Editing a nanobody against a Sulfurimonas cyclic nucleotide-binding protein

The target is a cyclic nucleotide-binding domain-containing protein from Sulfurimonas, or possibly one domain of it: MDMSVFEFYDKLEQPAKDFLKMRLHPVEAPADTLLFNQGDVCDSVLFLTSGEIKLTKQTEDNQEELLYTLQAGKQCIVNTASTLSQTPAIATATSTTDITGYILDMYSLQDLTKRSEPYMNYIFSIYTLDCKN

The starting binder is a 120-residue nanobody: EVQLVESGGGLVQPGGSLRLSCAASGFLFSFYKMAWFRQAPGKEREFVAESRSGGSPNYGASVVGRFTMSRDDSKNTVYLQMNSLRAEDTAVYYCAAPTLFVRISSASYWGQGTLVTVSS

The site combines a hydrophobic patch, which includes the target's Leu35, Phe36, Val45, Leu46 and Ile103, with a partly acidic stretch from Asp40 to Ser44. The nanobody's CDR3 loop lies across both, with Phe101 on the patch and backbone hydrogen bonds along the stretch. From CDR1, Leu28 and Phe31 rest near the target's Ala29, while Lys33 forms a salt bridge with the target's Asp43.

Every structure and outcome here is computed, and none has been measured. Edits are always to the binder, and residues are numbered sequentially along each chain, not by an antibody scheme.

1. Phe101Leu, in CDR3, leaves predicted affinity about level with the start. Phenylalanine sits against the target's Leu35, Ser44, Val45, Leu46 and Ile103. Leucine trades Leu35 for Phe36 and keeps the rest, including the backbone hydrogen bonds to Asp43 and Ser44. The patch apparently does not need an aromatic ring, but with no gain, the starting design stays.

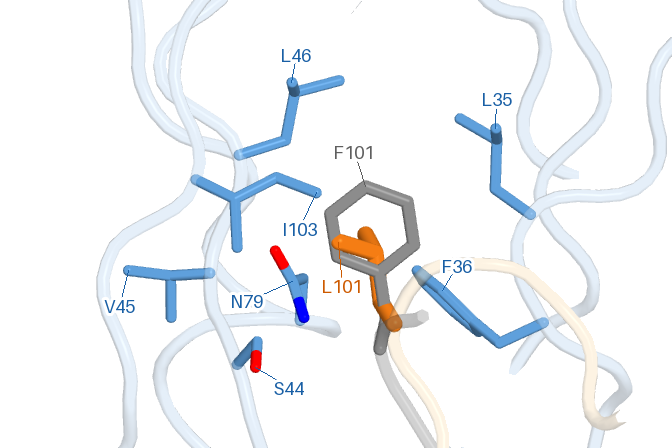
Phe101Leu, with the old side chain in gray, the new one in orange and target residues, including Leu35, Phe36, Leu46 and Ile103, in blue. Here and below, any dashes link polar atoms that lie close in one sampled model; only those that persist from model to model count as bonds in the text.

2. Val102Met with Ser108Gly, both in CDR3, is far inferior by the score. Before the edits, Val102 lies against the target's Phe36 and Asp40, and Ser108 hydrogen-bonds to Asn37 and Asp40. The variant cannot be placed reliably on the target. Methionine may be too long, and glycine has no hydroxyl to offer, but their effects cannot be separated.

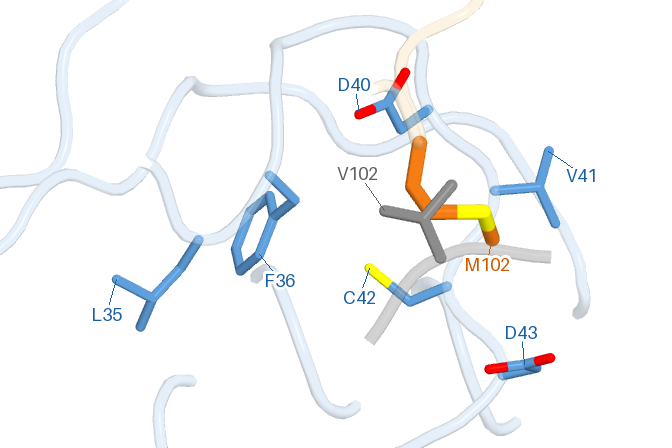
Val102Met near the target's Phe36 and Asp40, with the variant laid onto the earlier pose.

3. Val102Arg lowers predicted affinity. A positive charge near the target's Asp40 might look attractive, yet the model finds no convincing way to dock this variant. One reading is that the space beside the target's Phe36 suits a compact hydrophobic group better than a long, charged one.

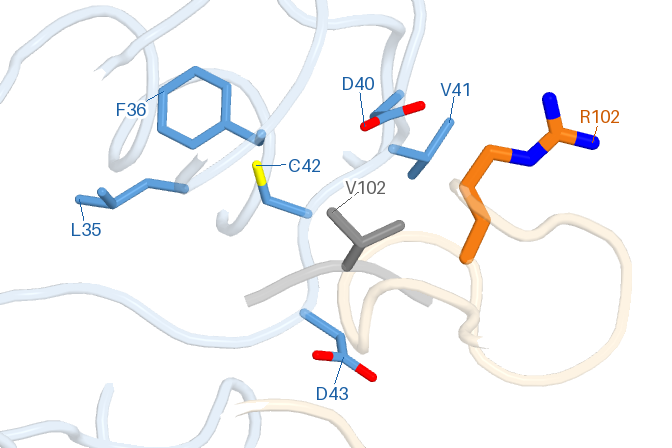
Val102Arg, overlaid on the earlier pose, beside the target's Phe36, Asp40 and Asp43.

4. Phe101Gln is inferior by the score to the starting design, and its position on the target is uncertain. Glutamine is close to leucine in size, so polarity is the likelier problem. Its amide would give up hydrogen bonds to water and find few replacements among the target's Val45, Leu46 and Ile103.

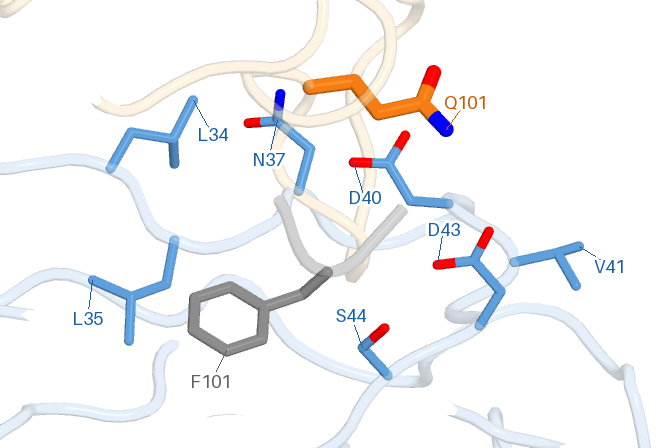
Phe101Gln, set on the earlier pose, with the target's Leu35, Asp43 and Ser44.

5. With Phe101Thr and Arg103Trp together, predicted affinity is far lower. No dependable pose emerges. Threonine is probably too short and polar to cover the patch as phenylalanine does, while tryptophan removes a positive charge that lies against the target's Val41 and Asp43. Either edit, or both, could be responsible.

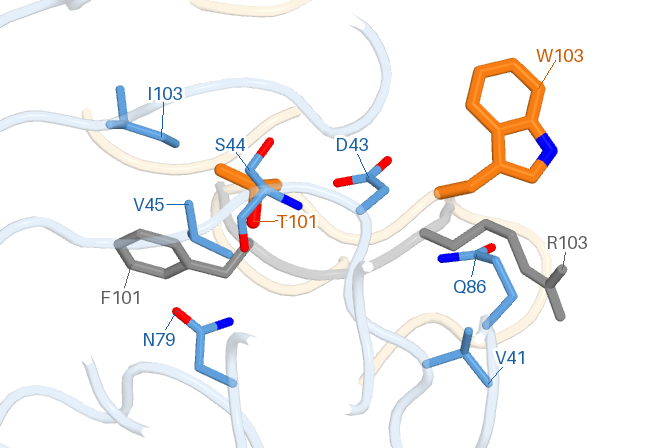
Phe101Thr and Arg103Trp, superimposed on the earlier pose, near the target's Val41, Asp43, Val45 and Ile103.

6. Tyr32His, in CDR1, makes predicted affinity far higher. Tyrosine only grazes the target's Leu34, and histidine has no consistent target contact, so local contacts do not explain the gain. Elsewhere, the binder's Arg103 acquires a hydrogen bond to the target's Gln86. The smaller ring may let the loops settle differently. This variant becomes the best design so far.

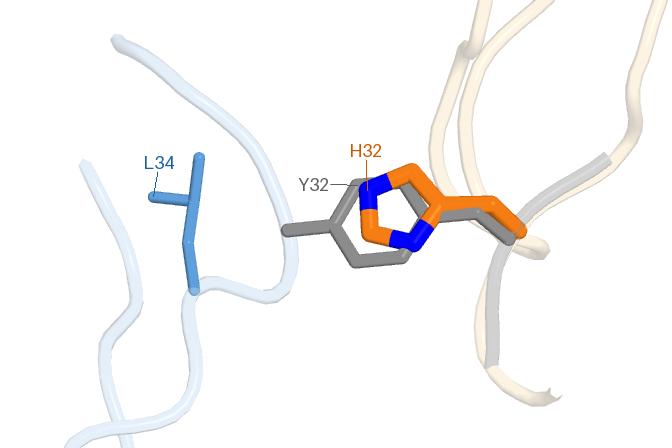
Tyr32His beside the target's Leu34.

7. Leu28Met, also in CDR1, is inferior by the score to the Tyr32His design. Leucine touches the target's Ala29, and methionine reaches both Ala29 and Pro30, so the wider contact brings no benefit. Methionine's flexibility may make it costlier to hold in place, though the contacts themselves show no reason for the loss.

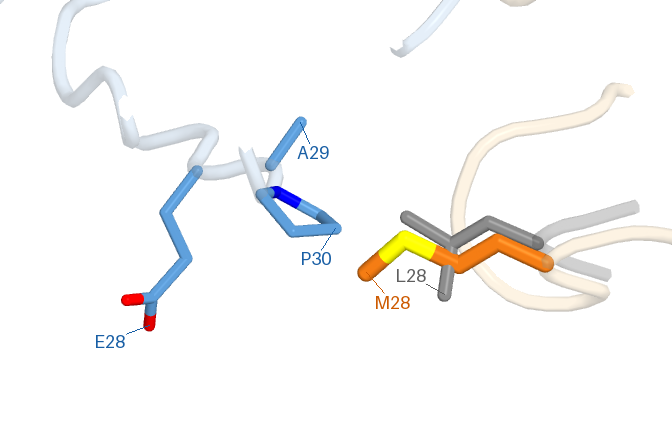
Leu28Met alongside the target's Glu28, Ala29 and Pro30.

8. Combining Phe101Tyr and Ser108Tyr gives far lower predicted affinity. The nanobody adopts a different pose, in which Tyr101 leaves the hydrophobic patch and makes backbone hydrogen bonds with the target's Asn37 and Asp40. Tyr108 loses serine's bond to Asn37 and finds no lasting partner. A hydroxyl on the patch or extra bulk at 108 could each upset the original fit.

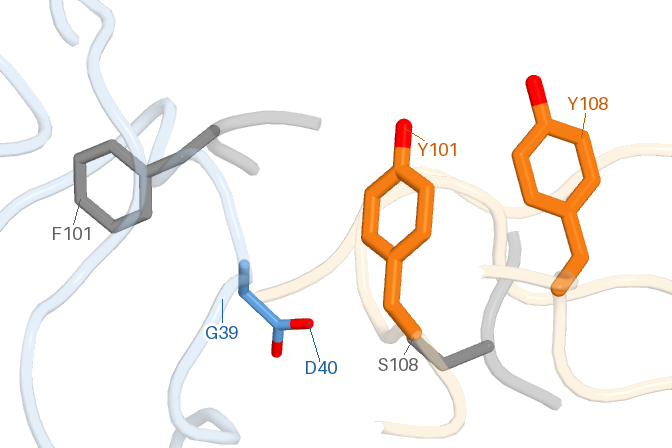
Phe101Tyr and Ser108Tyr near the target's Gly39 and Asp40, with the old binder laid onto the new pose.

9. Phe101Leu paired with Tyr109Asn, both in CDR3, is superior by the score. Leu101 keeps all of phenylalanine's partners and adds the target's Phe36, and the binder's Leu100 gains contact with Ile103, although Phe31 loses the target's Ala29. Tyr109 only brushes the target's Leu34, and asparagine makes no regular contact. Phe101Leu was neutral alone, but that was before Tyr32His, so neither edit can take sole credit. Both carry forward.

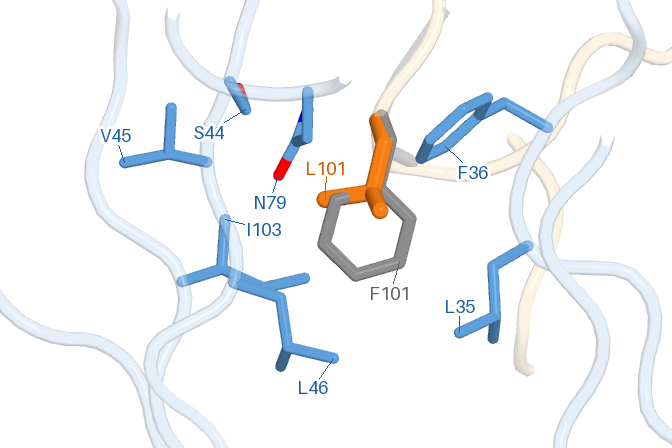
Phe101Leu among the target's Leu35, Phe36, Val45, Leu46 and Ile103.

10. Arg103Lys is about even by the score with the best design so far. Lysine reproduces arginine's backbone hydrogen bond with the target's Val41, its packing against Val41 and Asp43, and its hydrogen bond to Gln86. Either long, positive side chain seems to suit this spot beside an acidic residue. Arginine is retained.

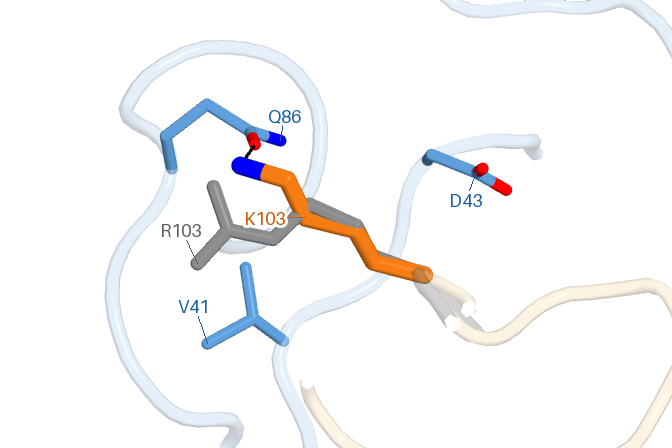
Arg103Lys next to the target's Val41, Asp43 and Gln86.

11. Predicted affinity is lower with Phe31Leu in CDR1 and Ser106Tyr in CDR3. Phe31 spans the target's Val27, Thr33 and Leu35, whereas leucine meets only Ala29. Tyr106 still touches the target's Val41 but loses serine's hydrogen bond to its backbone. The binder's Leu28 and Leu101 also lose the target's Ala29 and Leu35, respectively. With contacts thinning at both edits, the cost cannot be assigned to one.

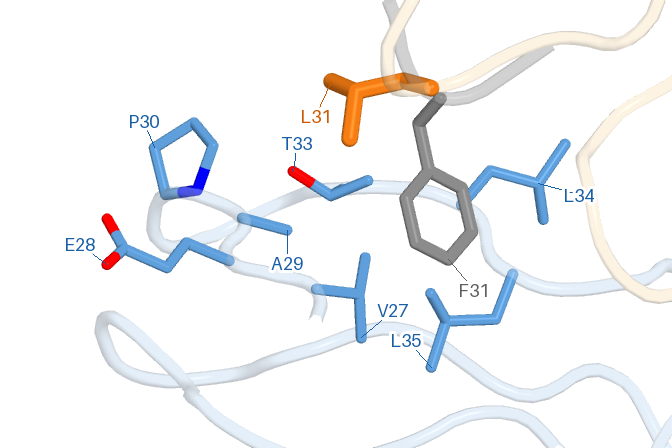
Phe31Leu near the target's Val27, Ala29, Thr33 and Leu35.

12. The CDR3 pair Leu100Pro and Ser108Asp is inferior by the score. Proline gives up leucine's contact with the target's Ile103 and only skims Leu34 and Leu35. Ser108 lightly touches the target's Asn37 and Asp40, while aspartate holds no contact. The binder's Thr99 and Ser106 lose their hydrogen bonds to the target backbone, and its Glu50 comes close to the like-charged Asp43. New contacts from the binder's Arg52 to Ser44 and Ile103 evidently do not compensate. Proline's rigidity or the added negative charge may be shifting the loop.

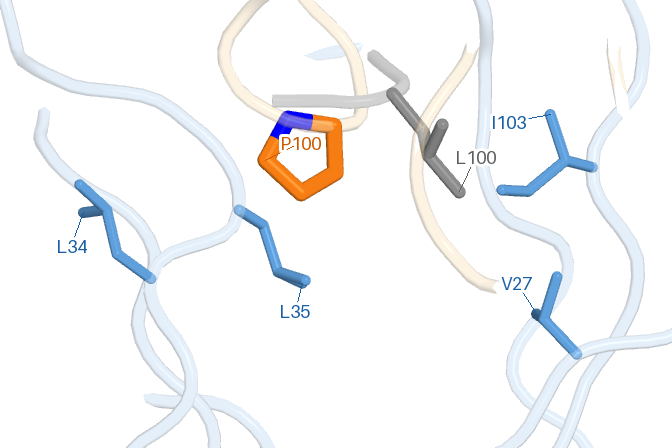
Leu100Pro with the target's Leu34, Leu35 and Ile103.

13. Pro98Ala, near the start of CDR3, yields higher predicted affinity. Neither residue makes a persistent contact with the target, so any explanation is indirect. Removing the proline ring frees the backbone and may help the following residues lie comfortably on the site. The edit joins the best design so far.

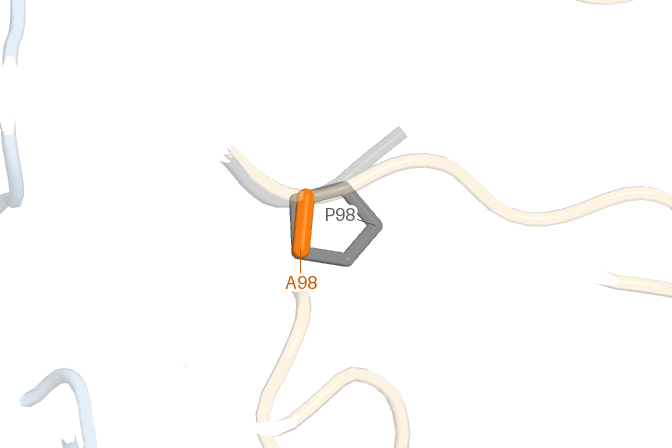
Pro98Ala, with no target residue close enough to be drawn.

14. Phe31Thr brings lower predicted affinity. Phenylalanine covers the target's Thr33 and Leu35, while threonine touches Ala29 and Thr33 and no longer reaches Leu35. The binder's Glu50 again approaches the target's Asp43. Leucine at this position also misses Leu35, which suggests that the ring's reach is useful here.

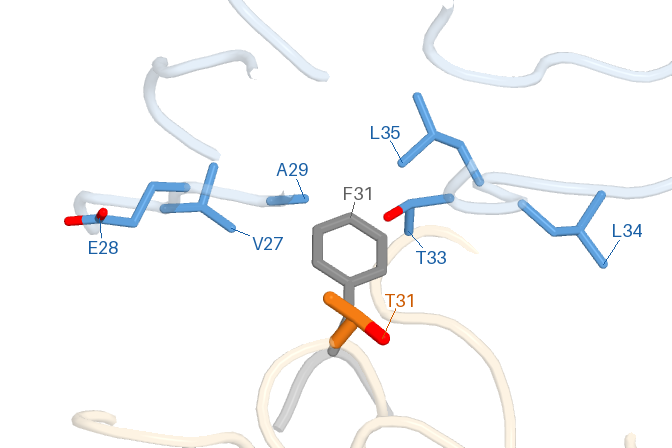
Phe31Thr beside the target's Ala29, Thr33 and Leu35.

15. Val102Pro is inferior by the score. Proline keeps valine's contacts with the target's Phe36 and Asp40, but the binder's Thr99 stops packing against Leu35, and Ser106 loses both its hydrogen bond and its packing with Val41. Proline probably fits the space while bending the loop away from other partners. Valine stays.

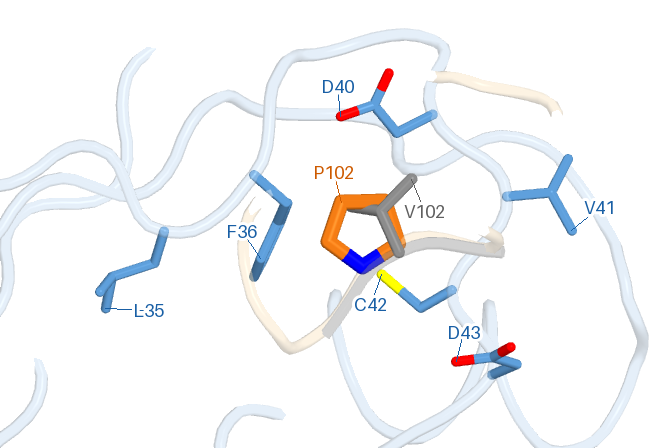
Val102Pro against the target's Phe36 and Asp40.

The best design overall comes from variant 13 and carries Tyr32His, Pro98Ala, Phe101Leu and Tyr109Asn. Its predicted affinity is far higher than the start's, and its interface is modelled with confidence.

Its sequence is: EVQLVESGGGLVQPGGSLRLSCAASGFLFSFHKMAWFRQAPGKEREFVAESRSGGSPNYGASVVGRFTMSRDDSKNTVYLQMNSLRAEDTAVYYCAAATLLVRISSASNWGQGTLVTVSS

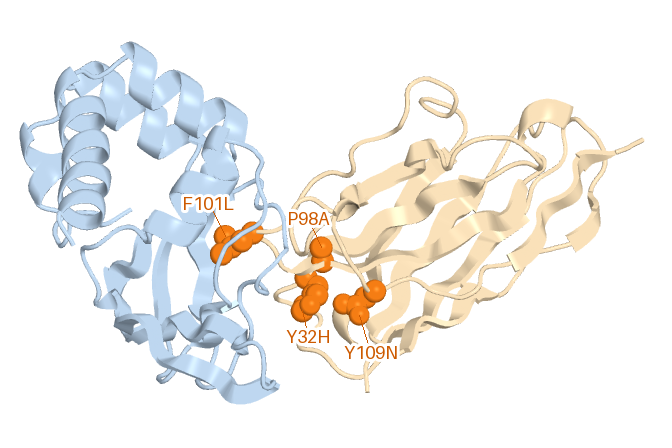
The final complex, with the target in pale blue, the binder in pale orange and the side chains that differ from the start as orange spheres.

For this target, the predictions favor a hydrophobic CDR3 core held by backbone hydrogen bonds. Binder position 101 suits leucine or phenylalanine, covering the target's Val45, Leu46 and Ile103 while its backbone pairs with Asp43 and Ser44. Leu100 adds contact with Ile103, and a compact valine at 102 fits against Phe36 and Asp40. Position 103 takes arginine or lysine, bonding to the target's Val41 and Gln86.

Around that core, the small hydroxyl-bearing Thr99 and Ser106 bond to the target backbone at Leu35 and Val41. In CDR1, the predictions favor leucine at 28 and phenylalanine at 31. Lys33 keeps its salt bridge to the target's Asp43, and Arg52 in CDR2 meets the target's His25, though neither is tested by an edit.

The things to avoid are polar side chains at 101, long ones or proline at 102, and smaller ones at 31. Proline at 100 and replacements for the serines at 106 and 108 also fare poorly, but only in paired edits. Positions that hardly touch the target deserve attention too: histidine at 32 and alanine at 98 each raise predicted affinity, perhaps by shaping the loops that do make contact.